The target is a phasin family protein from Treponema parvum, or possibly one domain of it. Its binding site is largely helical, with aromatic and aliphatic side chains set among positively charged lysines.

Target sequence: MGKFTDQVKGYLDKGVAASKIALDKAGTVVQGLGELGVLKFEHKKLNSDKKKTLQRLGSEVYSLSSAKGVEQISFEDEKISGIIKELKTLDKEINKREKKIKAMEKDEKR

The starting design is a minibinder of 79 residues in four helices.

Starting sequence: SKEARAMEMASKILRIHLEFENAGPDPEKERRLRRKLRRVARRYMPPSDAELIVDAIAVGEEDMAIFVAKRAILAILNQ

Predicted structure:
């Protein structure tokens, strides 16, 4: 039984059995992901986006390599260059989140 | 009743979450499941929250998915 199912069913069962006030008093333990939780979600979503963008790059390169008479593929190709620019932007955004996550986790240990 | 509505939402979302877990890496199946979950979520929560839970479940970030689901349950029980 996965974490999502256990947590959602447990919360639902408490709410059905008790009033909204009782649920609020029990302390919606996950009511705040906090800044750290949001950063971790964004980091994972950005990495997923990067994976899909790398797949697009691979597909474009493969398509170009399969064209008759093509022996070299240039990074100056408009489609290839555009996808690489997207990847560089994603890497910057990923790095920003990684730095913030590391800083916040270091502060929590203090 | 508001309890029945919360239970209905939870049941549908939990079932779709299981479908995501069983889907493997098939991009077309992921697109179908995203549409299915978005349709369900938008009946019960604001569009922004619906997109959050779709993204969270699809990328496997369970803490965000749990948070959004609990927020929706609480909102429904407050109606």
């Amino acid at each position: 039984m996965g974490k999502f199912t256990d947590q959602v069913k447990g919360y639902l069962d408490k709410g059905v059995a008790a009033s909204k006030i009782a649920l609020d008093k029990a302390g919606t333990v996950v009511q705040g992901l906090g800044e750290l939780g949001v950063l971790k979600f964004e980091h994972k979503k950005l990495n997923s986006d990067k994976k899909k963008t790398l797949q697009r790059l691979g597909s474009e390169v493969y398509s170009l390599s399969s064209a008759k008479g093509v022996e070299q593929i240039s990074f100056e190709d408009e489609k290839i260059s555009g996808i690489i620019k997207e990847l560089k932007t994603l890497d910057k955004e990923i790095n920003k989140r990684e730095k913030k996550i590391k800083a916040m986790e270091k502060d929590e240990k203090r | 009743s508001k309890e029945a509505r919360a239970m209905e939402m939870a049941s549908k979302i939990l079932r779709i979450h299981l479908e995501f877990e069983n889907a493997g890496p098939d991009p077309e199946k992921e697109r179908r499941l995203r549409r299915k979950l978005r349709r369900v979520a938008r009946r019960y929560m604001p569009p922004s929250d619906a997109e959050l839970i779709v993204d969270a479940i699809a990328v496997g970030e369970e803490d965000m998915a749990i948070f959004v689901a609990k927020r929706a349950i609480l909102a429904i029980l407050n109606q």

Binder helix 1 lies along the target from Phe4 to Val16. Helix 4 shares that stretch and also reaches target Val30 and Leu33, while helix 3 and the following loop meet target Phe41, Lys44 and Lys45. Each round mutates the best binder so far, called the template, and is compared with it. All structures and changes in binding described here are computed predictions, with no measurement to confirm them.

Round 1 makes Val59→Leu at the end of helix 3, and the result is expected to be a stronger binder. Valine rests against target Lys44. Leucine keeps that contact, adds a backbone hydrogen bond to it and reaches target Lys45, so the longer side chain may fit better along the lysines' hydrocarbon stems. Nearby, binder Glu61 gains a salt bridge to target Lys44 as binder Gly60 loses its hydrogen bond there. Leu59 enters the template.

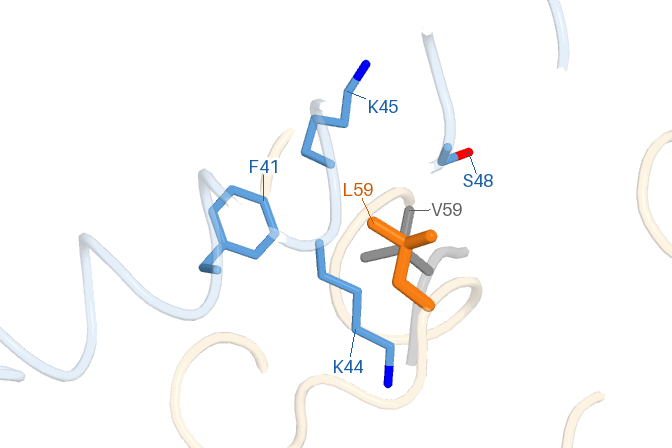
Val59→Leu, with the old side chain in gray, the new one in orange and target Phe41, Lys44, Lys45 and Ser48 in blue. Each close-up shows one of several predicted models, with close polar atoms joined by dashes; the text goes by what most predictions agree on, which may be fewer bonds.

Round 2 pairs Asp63→Ala with Met64→Phe in helix 4, and a much weaker binder is expected. In the template, Asp63 forms a salt bridge with target Lys3, and Met64 lies against target Leu33 and Phe41. The variant cannot be placed reliably on the target. The lost charge pair or the stiff new ring could be responsible, and neither mutation is kept.

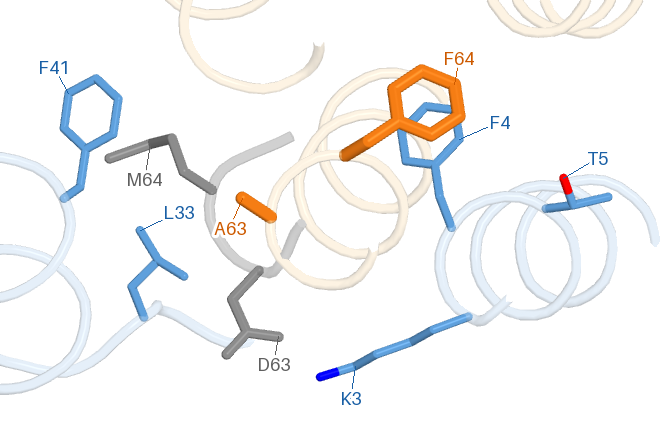
Asp63→Ala and Met64→Phe, overlaid on the template's pose near target Lys3, Leu33 and Phe41.

Round 3 combines Met7→Gln in helix 1 with Ile66→Leu in helix 4, giving what is expected to be a stronger binder. Glutamine preserves methionine's contacts with target Leu12 and Val16 and adds hydrogen bonds to their backbones. Leu66 touches target Lys3, Phe4 and Gln7, as isoleucine does. The new bonds are a plausible benefit, but the two effects cannot be separated. Both mutations are carried forward.

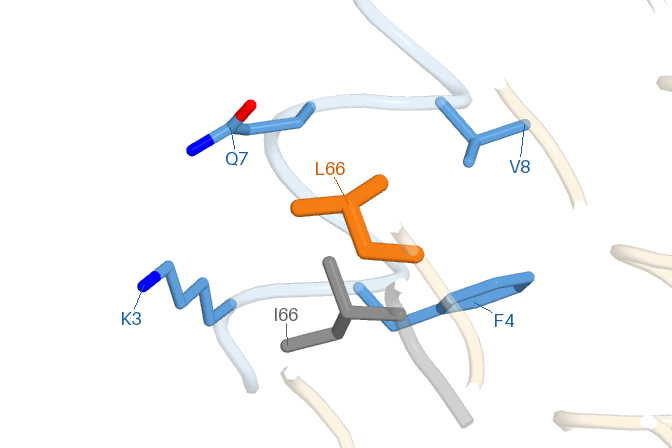
Ile66→Leu beside target Lys3, Phe4, Gln7 and Val8.

In round 4, Ala6→Met in helix 1 and Leu59→Ile are expected to make a much weaker binder. Position 6 only grazes the target with either side chain. Ile59 touches target Phe41, Lys44, Lys45 and Ser48 but lacks leucine's backbone hydrogen bond, and binder Gln7 loses its hydrogen bonds too. Isoleucine, like valine, branches close to the backbone, which may suit position 59 poorly. The template stands.

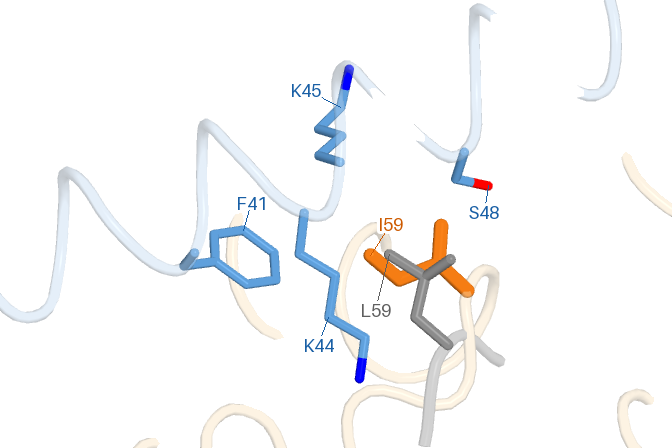
Leu59→Ile among target Phe41, Lys44, Lys45 and Ser48.

Round 5 brings Leu52→Tyr in helix 3 together with Glu62→Asp and Asn78→Gln in helix 4. This variant is expected to be a far weaker binder and is set aside. Tyrosine meets target Phe41 as leucine does. Glu62, however, hydrogen-bonds to the backbone of target Lys3 and Phe4, apparently beyond the reach of the shorter aspartate. Gln78 also gives up asparagine's hydrogen bond to target Lys20, so several polar losses may contribute.

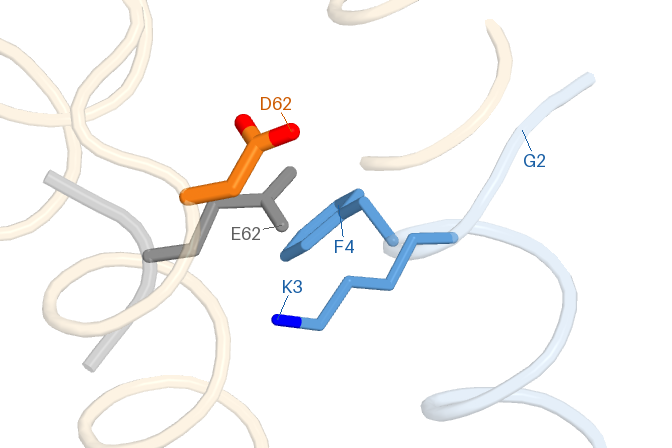
Glu62→Asp next to target Gly2, Lys3 and Phe4.

With Leu14→Tyr in helix 1 and Glu61→Met in the loop, round 6 is expected to yield a much weaker binder. Leu14 sits among target Phe4, Thr5, Val8 and Lys9, while Glu61 pairs with target Lys44. No dependable model of the new complex emerges, so crowding by tyrosine and loss of the salt bridge remain only possible causes. Both mutations are dropped.

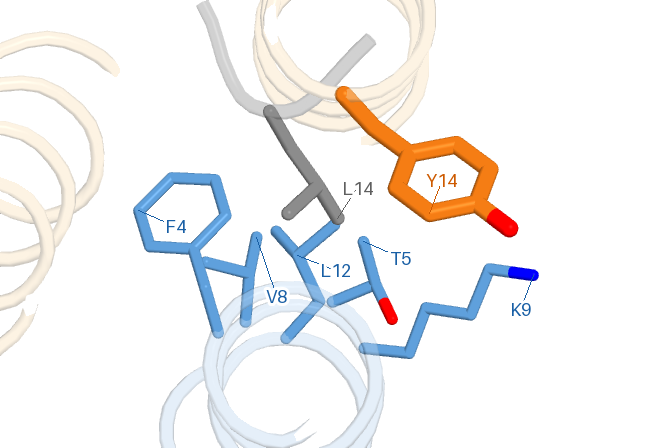
Leu14→Tyr with target Phe4, Thr5, Val8, Lys9 and Leu12.

Round 7 tests Leu59→Trp alone, and the expectation is a weaker binder. The large ring spreads over target Phe41, Lys44, Lys45 and Ser48, but the backbone hydrogen bond to that Lys44 disappears. Touching more residues need not mean fitting better, and tryptophan may simply be too bulky here. Leucine stays.

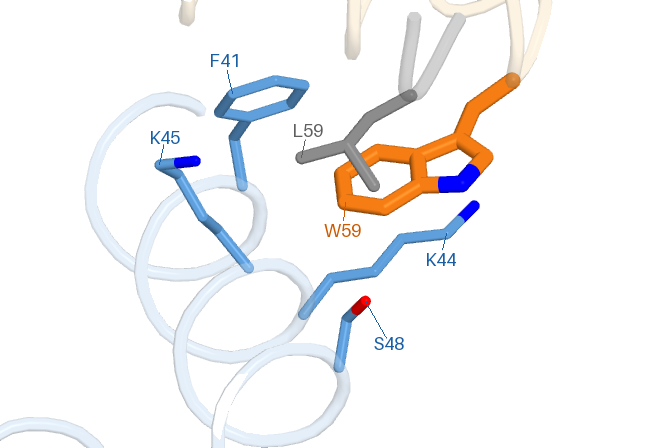
Leu59→Trp alongside target Phe41, Lys44, Lys45 and Ser48.

Round 8 introduces Glu3→Met in helix 1 and Phe67→Tyr in helix 4, and this design is expected to be a weaker binder. Where Phe67 just brushes target Val30, tyrosine contacts target Leu23, Val29, Gly32 and Leu33 and hydrogen-bonds to the backbone of target Thr28. Position 3, though, trades target Ala17 for a faint touch on Leu12, and binder Gln7 loses its hydrogen bonds. The losses on helix 1 may outweigh the gains, and the template is unchanged.

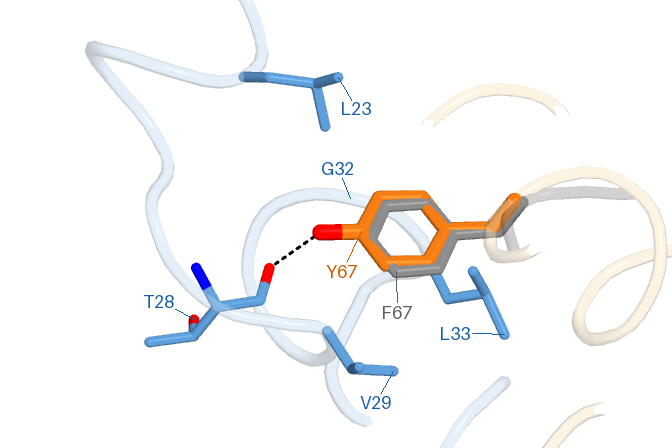
Phe67→Tyr near target Leu23, Thr28, Val29 and Leu33, with the old binder overlaid on the new pose.

Round 9 alters helix 4 with Leu66→Ser, Phe67→Lys and Lys70→Glu; a weaker binder is expected. Serine replaces leucine's packing with a hydrogen bond to target Gln7, and Lys67 leans on target Gly32 and Leu33. Position 70 switches its hydrogen bond from target Gln7 to Tyr11. Binder Leu14 and Ala69 both lose contact with target Phe4, suggesting that the new polar bonds do not repay the lost nonpolar packing. None of these mutations is retained.

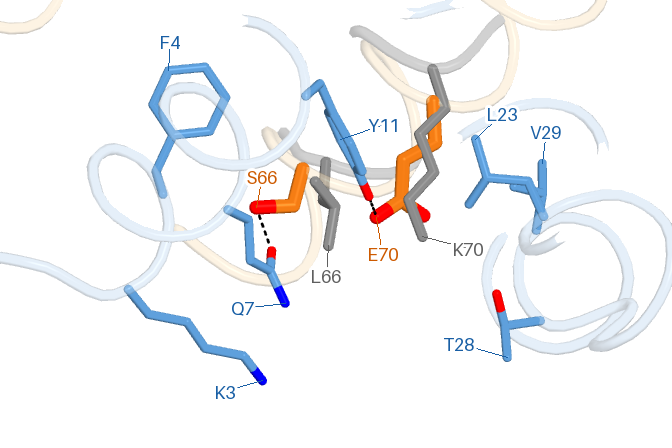
Leu66→Ser and Lys70→Glu with target Phe4, Gln7, Tyr11, Leu23 and Val29.

In round 10, Leu18→Phe in helix 1 and Ile57→Ala in helix 3 produce what is expected to be a much weaker binder. The original residues lie at the fringe, lightly touching target Thr5 and Phe4 respectively, and the variant has no trustworthy placement. Such slight contacts do not explain the result, though the binder's own packing might be disturbed. The template is kept.

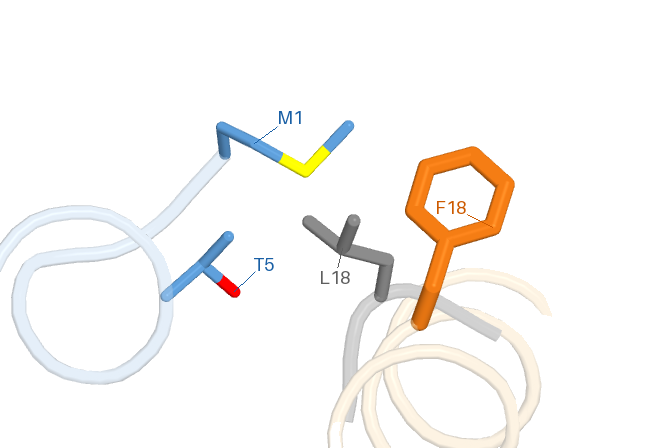
Leu18→Phe near target Met1 and Thr5.

Round 11 joins Ala10→Gly in helix 1 to Ala56→Ser and Leu59→Met in helix 3. The variant is expected to be a far weaker binder and goes no further. Glycine loosens alanine's contact with target Leu12 and may destabilize the helix. Ser56 engages target Phe41 more closely than alanine does, and Met59 reaches that ring too but loses the backbone hydrogen bond to target Lys44. No single mutation can be blamed.

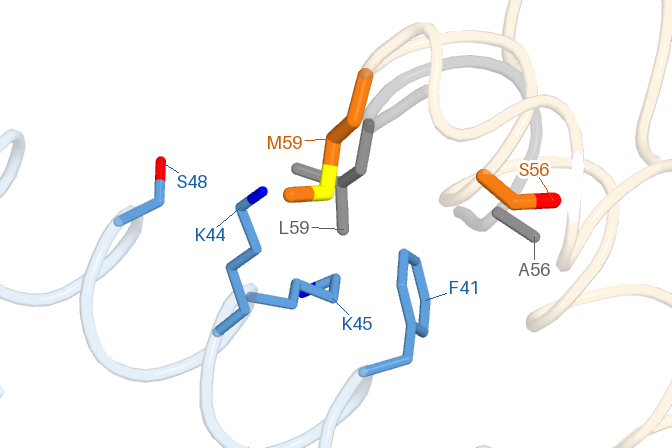
Ala56→Ser and Leu59→Met beside target Phe41, Lys44, Lys45 and Ser48.

Round 12 makes Glu61→Asp in the loop and Lys70→Ala and Leu74→Ile in helix 4, and a stronger binder is expected. Aspartate maintains the salt bridge to target Lys44. Ala70 gives up lysine's hydrogen bond to target Gln7 and settles against target Ala26 and Val29. Ile74 keeps target Leu23 and exchanges target Asp24 for Ala26.

Compact nonpolar side chains may let helix 4 sit more snugly on this hydrophobic stretch. Elsewhere, binder Glu3 gains a hydrogen bond to target Ser19. The bonds from binder Leu59 to target Lys44 and from binder Gln7 to target Val16 vanish, so neither seems indispensable. All three mutations join the template.

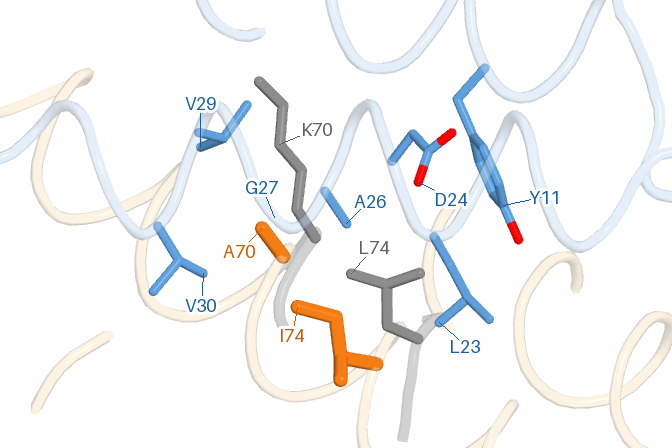
Lys70→Ala and Leu74→Ile with target Tyr11, Leu23, Asp24, Ala26 and Val29.

Round 13 tries Leu66→Phe with Asn78→Thr, a pair expected to give a much weaker binder. Compared with leucine, the ring leaves target Lys3 and extends to target Val8 and Tyr11. Position 78 goes from grazing target Leu23 to having no lasting contact. Binder Glu3 also loses its bond to target Ser19, perhaps because the larger ring shifts the whole interface. Neither mutation is adopted.

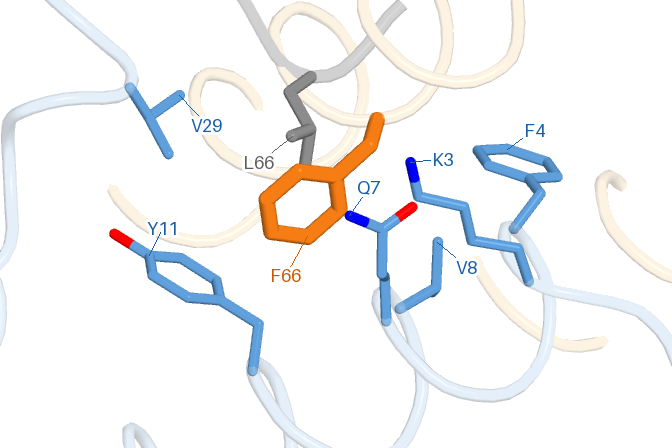
Leu66→Phe among target Lys3, Phe4, Gln7, Val8 and Tyr11.

Ala70→Leu is the only mutation in round 14, and it is expected to make a much weaker binder. Leucine contacts target Tyr11 in place of alanine's partners, target Ala26 and Val29. Farther away, binder Leu59 and Asp61 stop packing against target Lys44. Nonpolar character alone is evidently insufficient, and in this template the close fit probably depends on a small side chain. Alanine remains.

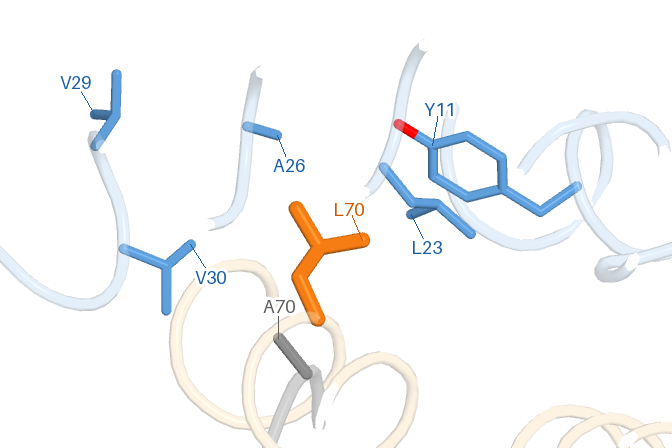
Ala70→Leu near target Tyr11, Leu23, Ala26 and Val29.

For round 15, Glu62→His and Leu66→Ile, the expectation is a far weaker binder. Histidine still touches target Phe4 but loses glutamate's contact with target Gly2 and its hydrogen bond to the backbone of target Lys3. Isoleucine keeps leucine's partners and adds target Val29. A carboxylate suits the exposed backbone amides at the start of a helix, so its removal is a plausible cause, though it is not tested alone. The template holds.

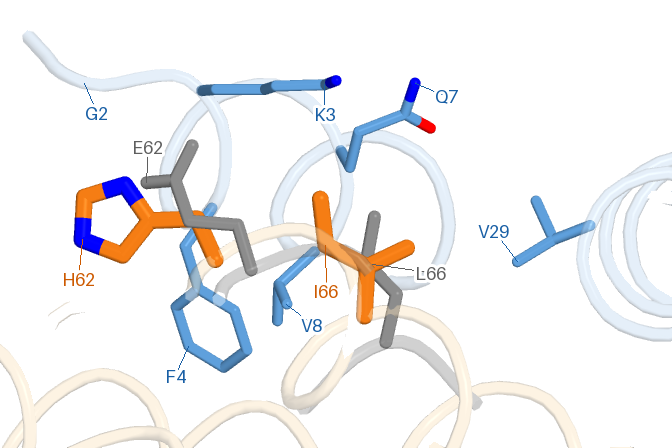
Glu62→His and Leu66→Ile beside target Gly2, Lys3, Phe4, Gln7 and Val29.

Round 16 combines Glu3→Asp, Leu14→Ser and Met64→Val, and the design is expected to be a much weaker binder. In the template, these positions meet target Val16 and Ser19, target Thr5 and Val8, and target Leu33 and Phe41, respectively. Every replacement is shorter and could leave a gap, but the modelled arrangement is too uncertain to show this. The variant is discarded.

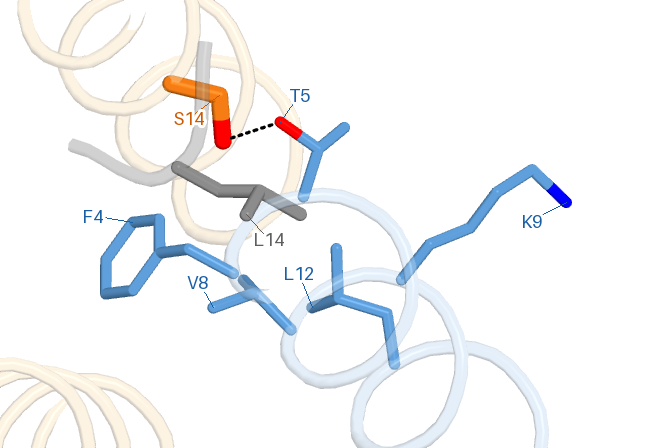
Leu14→Ser with target Phe4, Thr5, Val8, Lys9 and Leu12.

Round 17 applies Leu52→Ile in helix 3 with Ala65→Trp and Phe67→Asp in helix 4; a far weaker binder is expected. The template's Leu52 contacts target Phe41, its Ala65 target Phe4, and its Phe67 target Val30 and Leu33. The variant finds no convincing position on the target. Tryptophan may not fit in alanine's space, and aspartate would bring charge to a nonpolar patch. Nothing is carried forward.

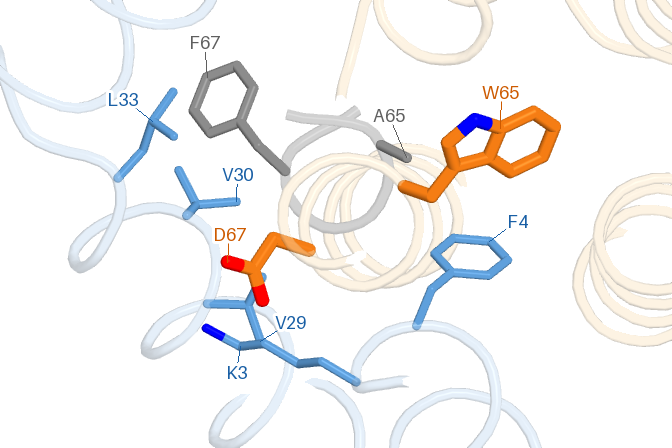
Ala65→Trp and Phe67→Asp, overlaid on the template's pose near target Phe4, Val30 and Leu33.

Round 18 restores two starting residues through Gln7→Met and Ile74→Leu, and the result is expected to be a much weaker binder. Methionine keeps target Leu12 but trades target Gly15 and Val16 for Tyr11. Leucine holds target Leu23 and loses Ala26, while binder Ala70 parts from target Val29. At least one of Gln7 and Ile74 therefore seems important, and both stay in the template.

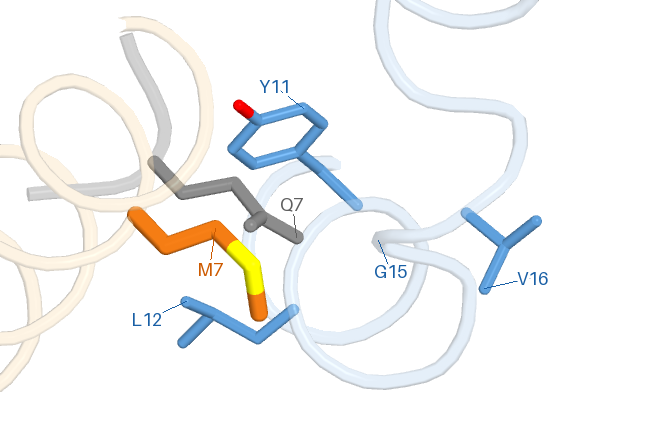
Gln7→Met next to target Tyr11, Leu12, Gly15 and Val16.

Round 19 makes Glu3→Asp by itself, which is expected to give a much weaker binder. Glutamate lies against target Val16 and hydrogen-bonds to target Ser19, whereas aspartate only skims target Tyr11 and Val16. Because the charge is the same, reach is the likely difference. Glutamate is retained.

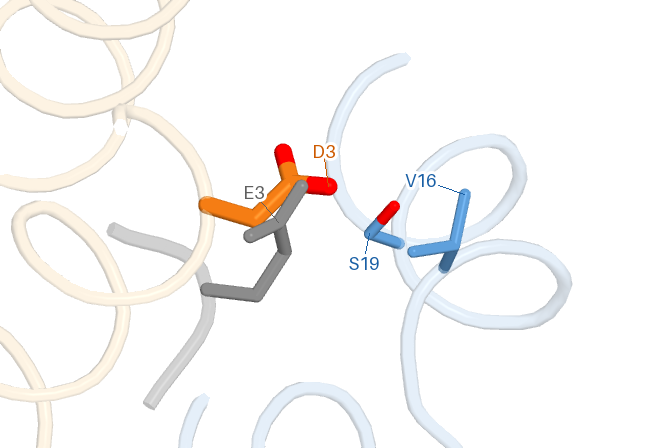
Glu3→Asp beside target Val16 and Ser19.

The best design is the template from round 12, which carries Met7→Gln, Val59→Leu, Glu61→Asp, Ile66→Leu, Lys70→Ala and Leu74→Ile. It is expected to be a much stronger binder than the starting design, and its interface is predicted with confidence.

Final sequence: SKEARAQEMASKILRIHLEFENAGPDPEKERRLRRKLRRVARRYMPPSDAELIVDAIALGDEDMALFVAARAIIAILNQ

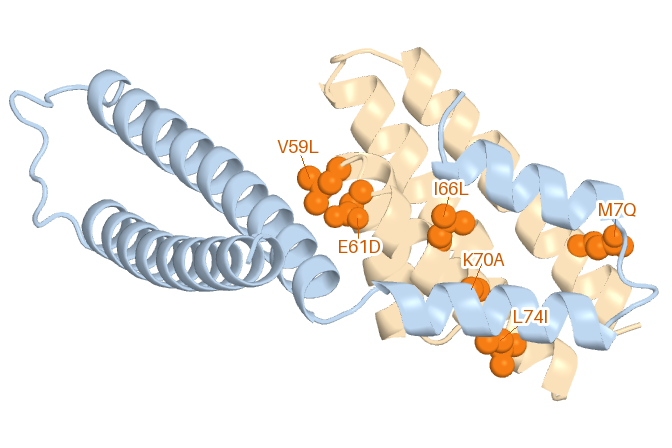
The final complex, with the target in pale blue, the binder in pale orange and the side chains that differ from the start as orange spheres.

Against this target, the predictions favor a closely fitted nonpolar surface. Binder Ile13, Leu14, His17, Ala65 and Leu66 cover the region around target Phe4 and Val8. Binder Met64, Phe67, Ala70, Ile74 and Leu77 follow the target from Leu23 to Leu33, with small alanine clearly preferred to leucine at position 70. Binder Leu52 and Asp55 rest on target Phe41, and leucine is the favored residue at position 59, against target Lys44 and Lys45.

Around that surface, the predictions favor polar side chains of suitable length: binder Glu3 reaching target Ser19, binder Glu62 reaching the backbone of target Lys3, and acidic residues at 61 and 63 facing target Lys44 and Lys3. Binder Gln7 lies along the target from Leu12 to Val16. The evidence is firmest at binder positions 3, 59 and 70, where single mutations isolate the effect, and it argues against a shorter acid at 3, tryptophan at 59 and leucine at 70. The combined rounds suggest, less certainly, avoiding new aromatic rings at 14 and 64 to 66, polar replacements for nonpolar contacts, and removal of the acidic groups at 61 to 63.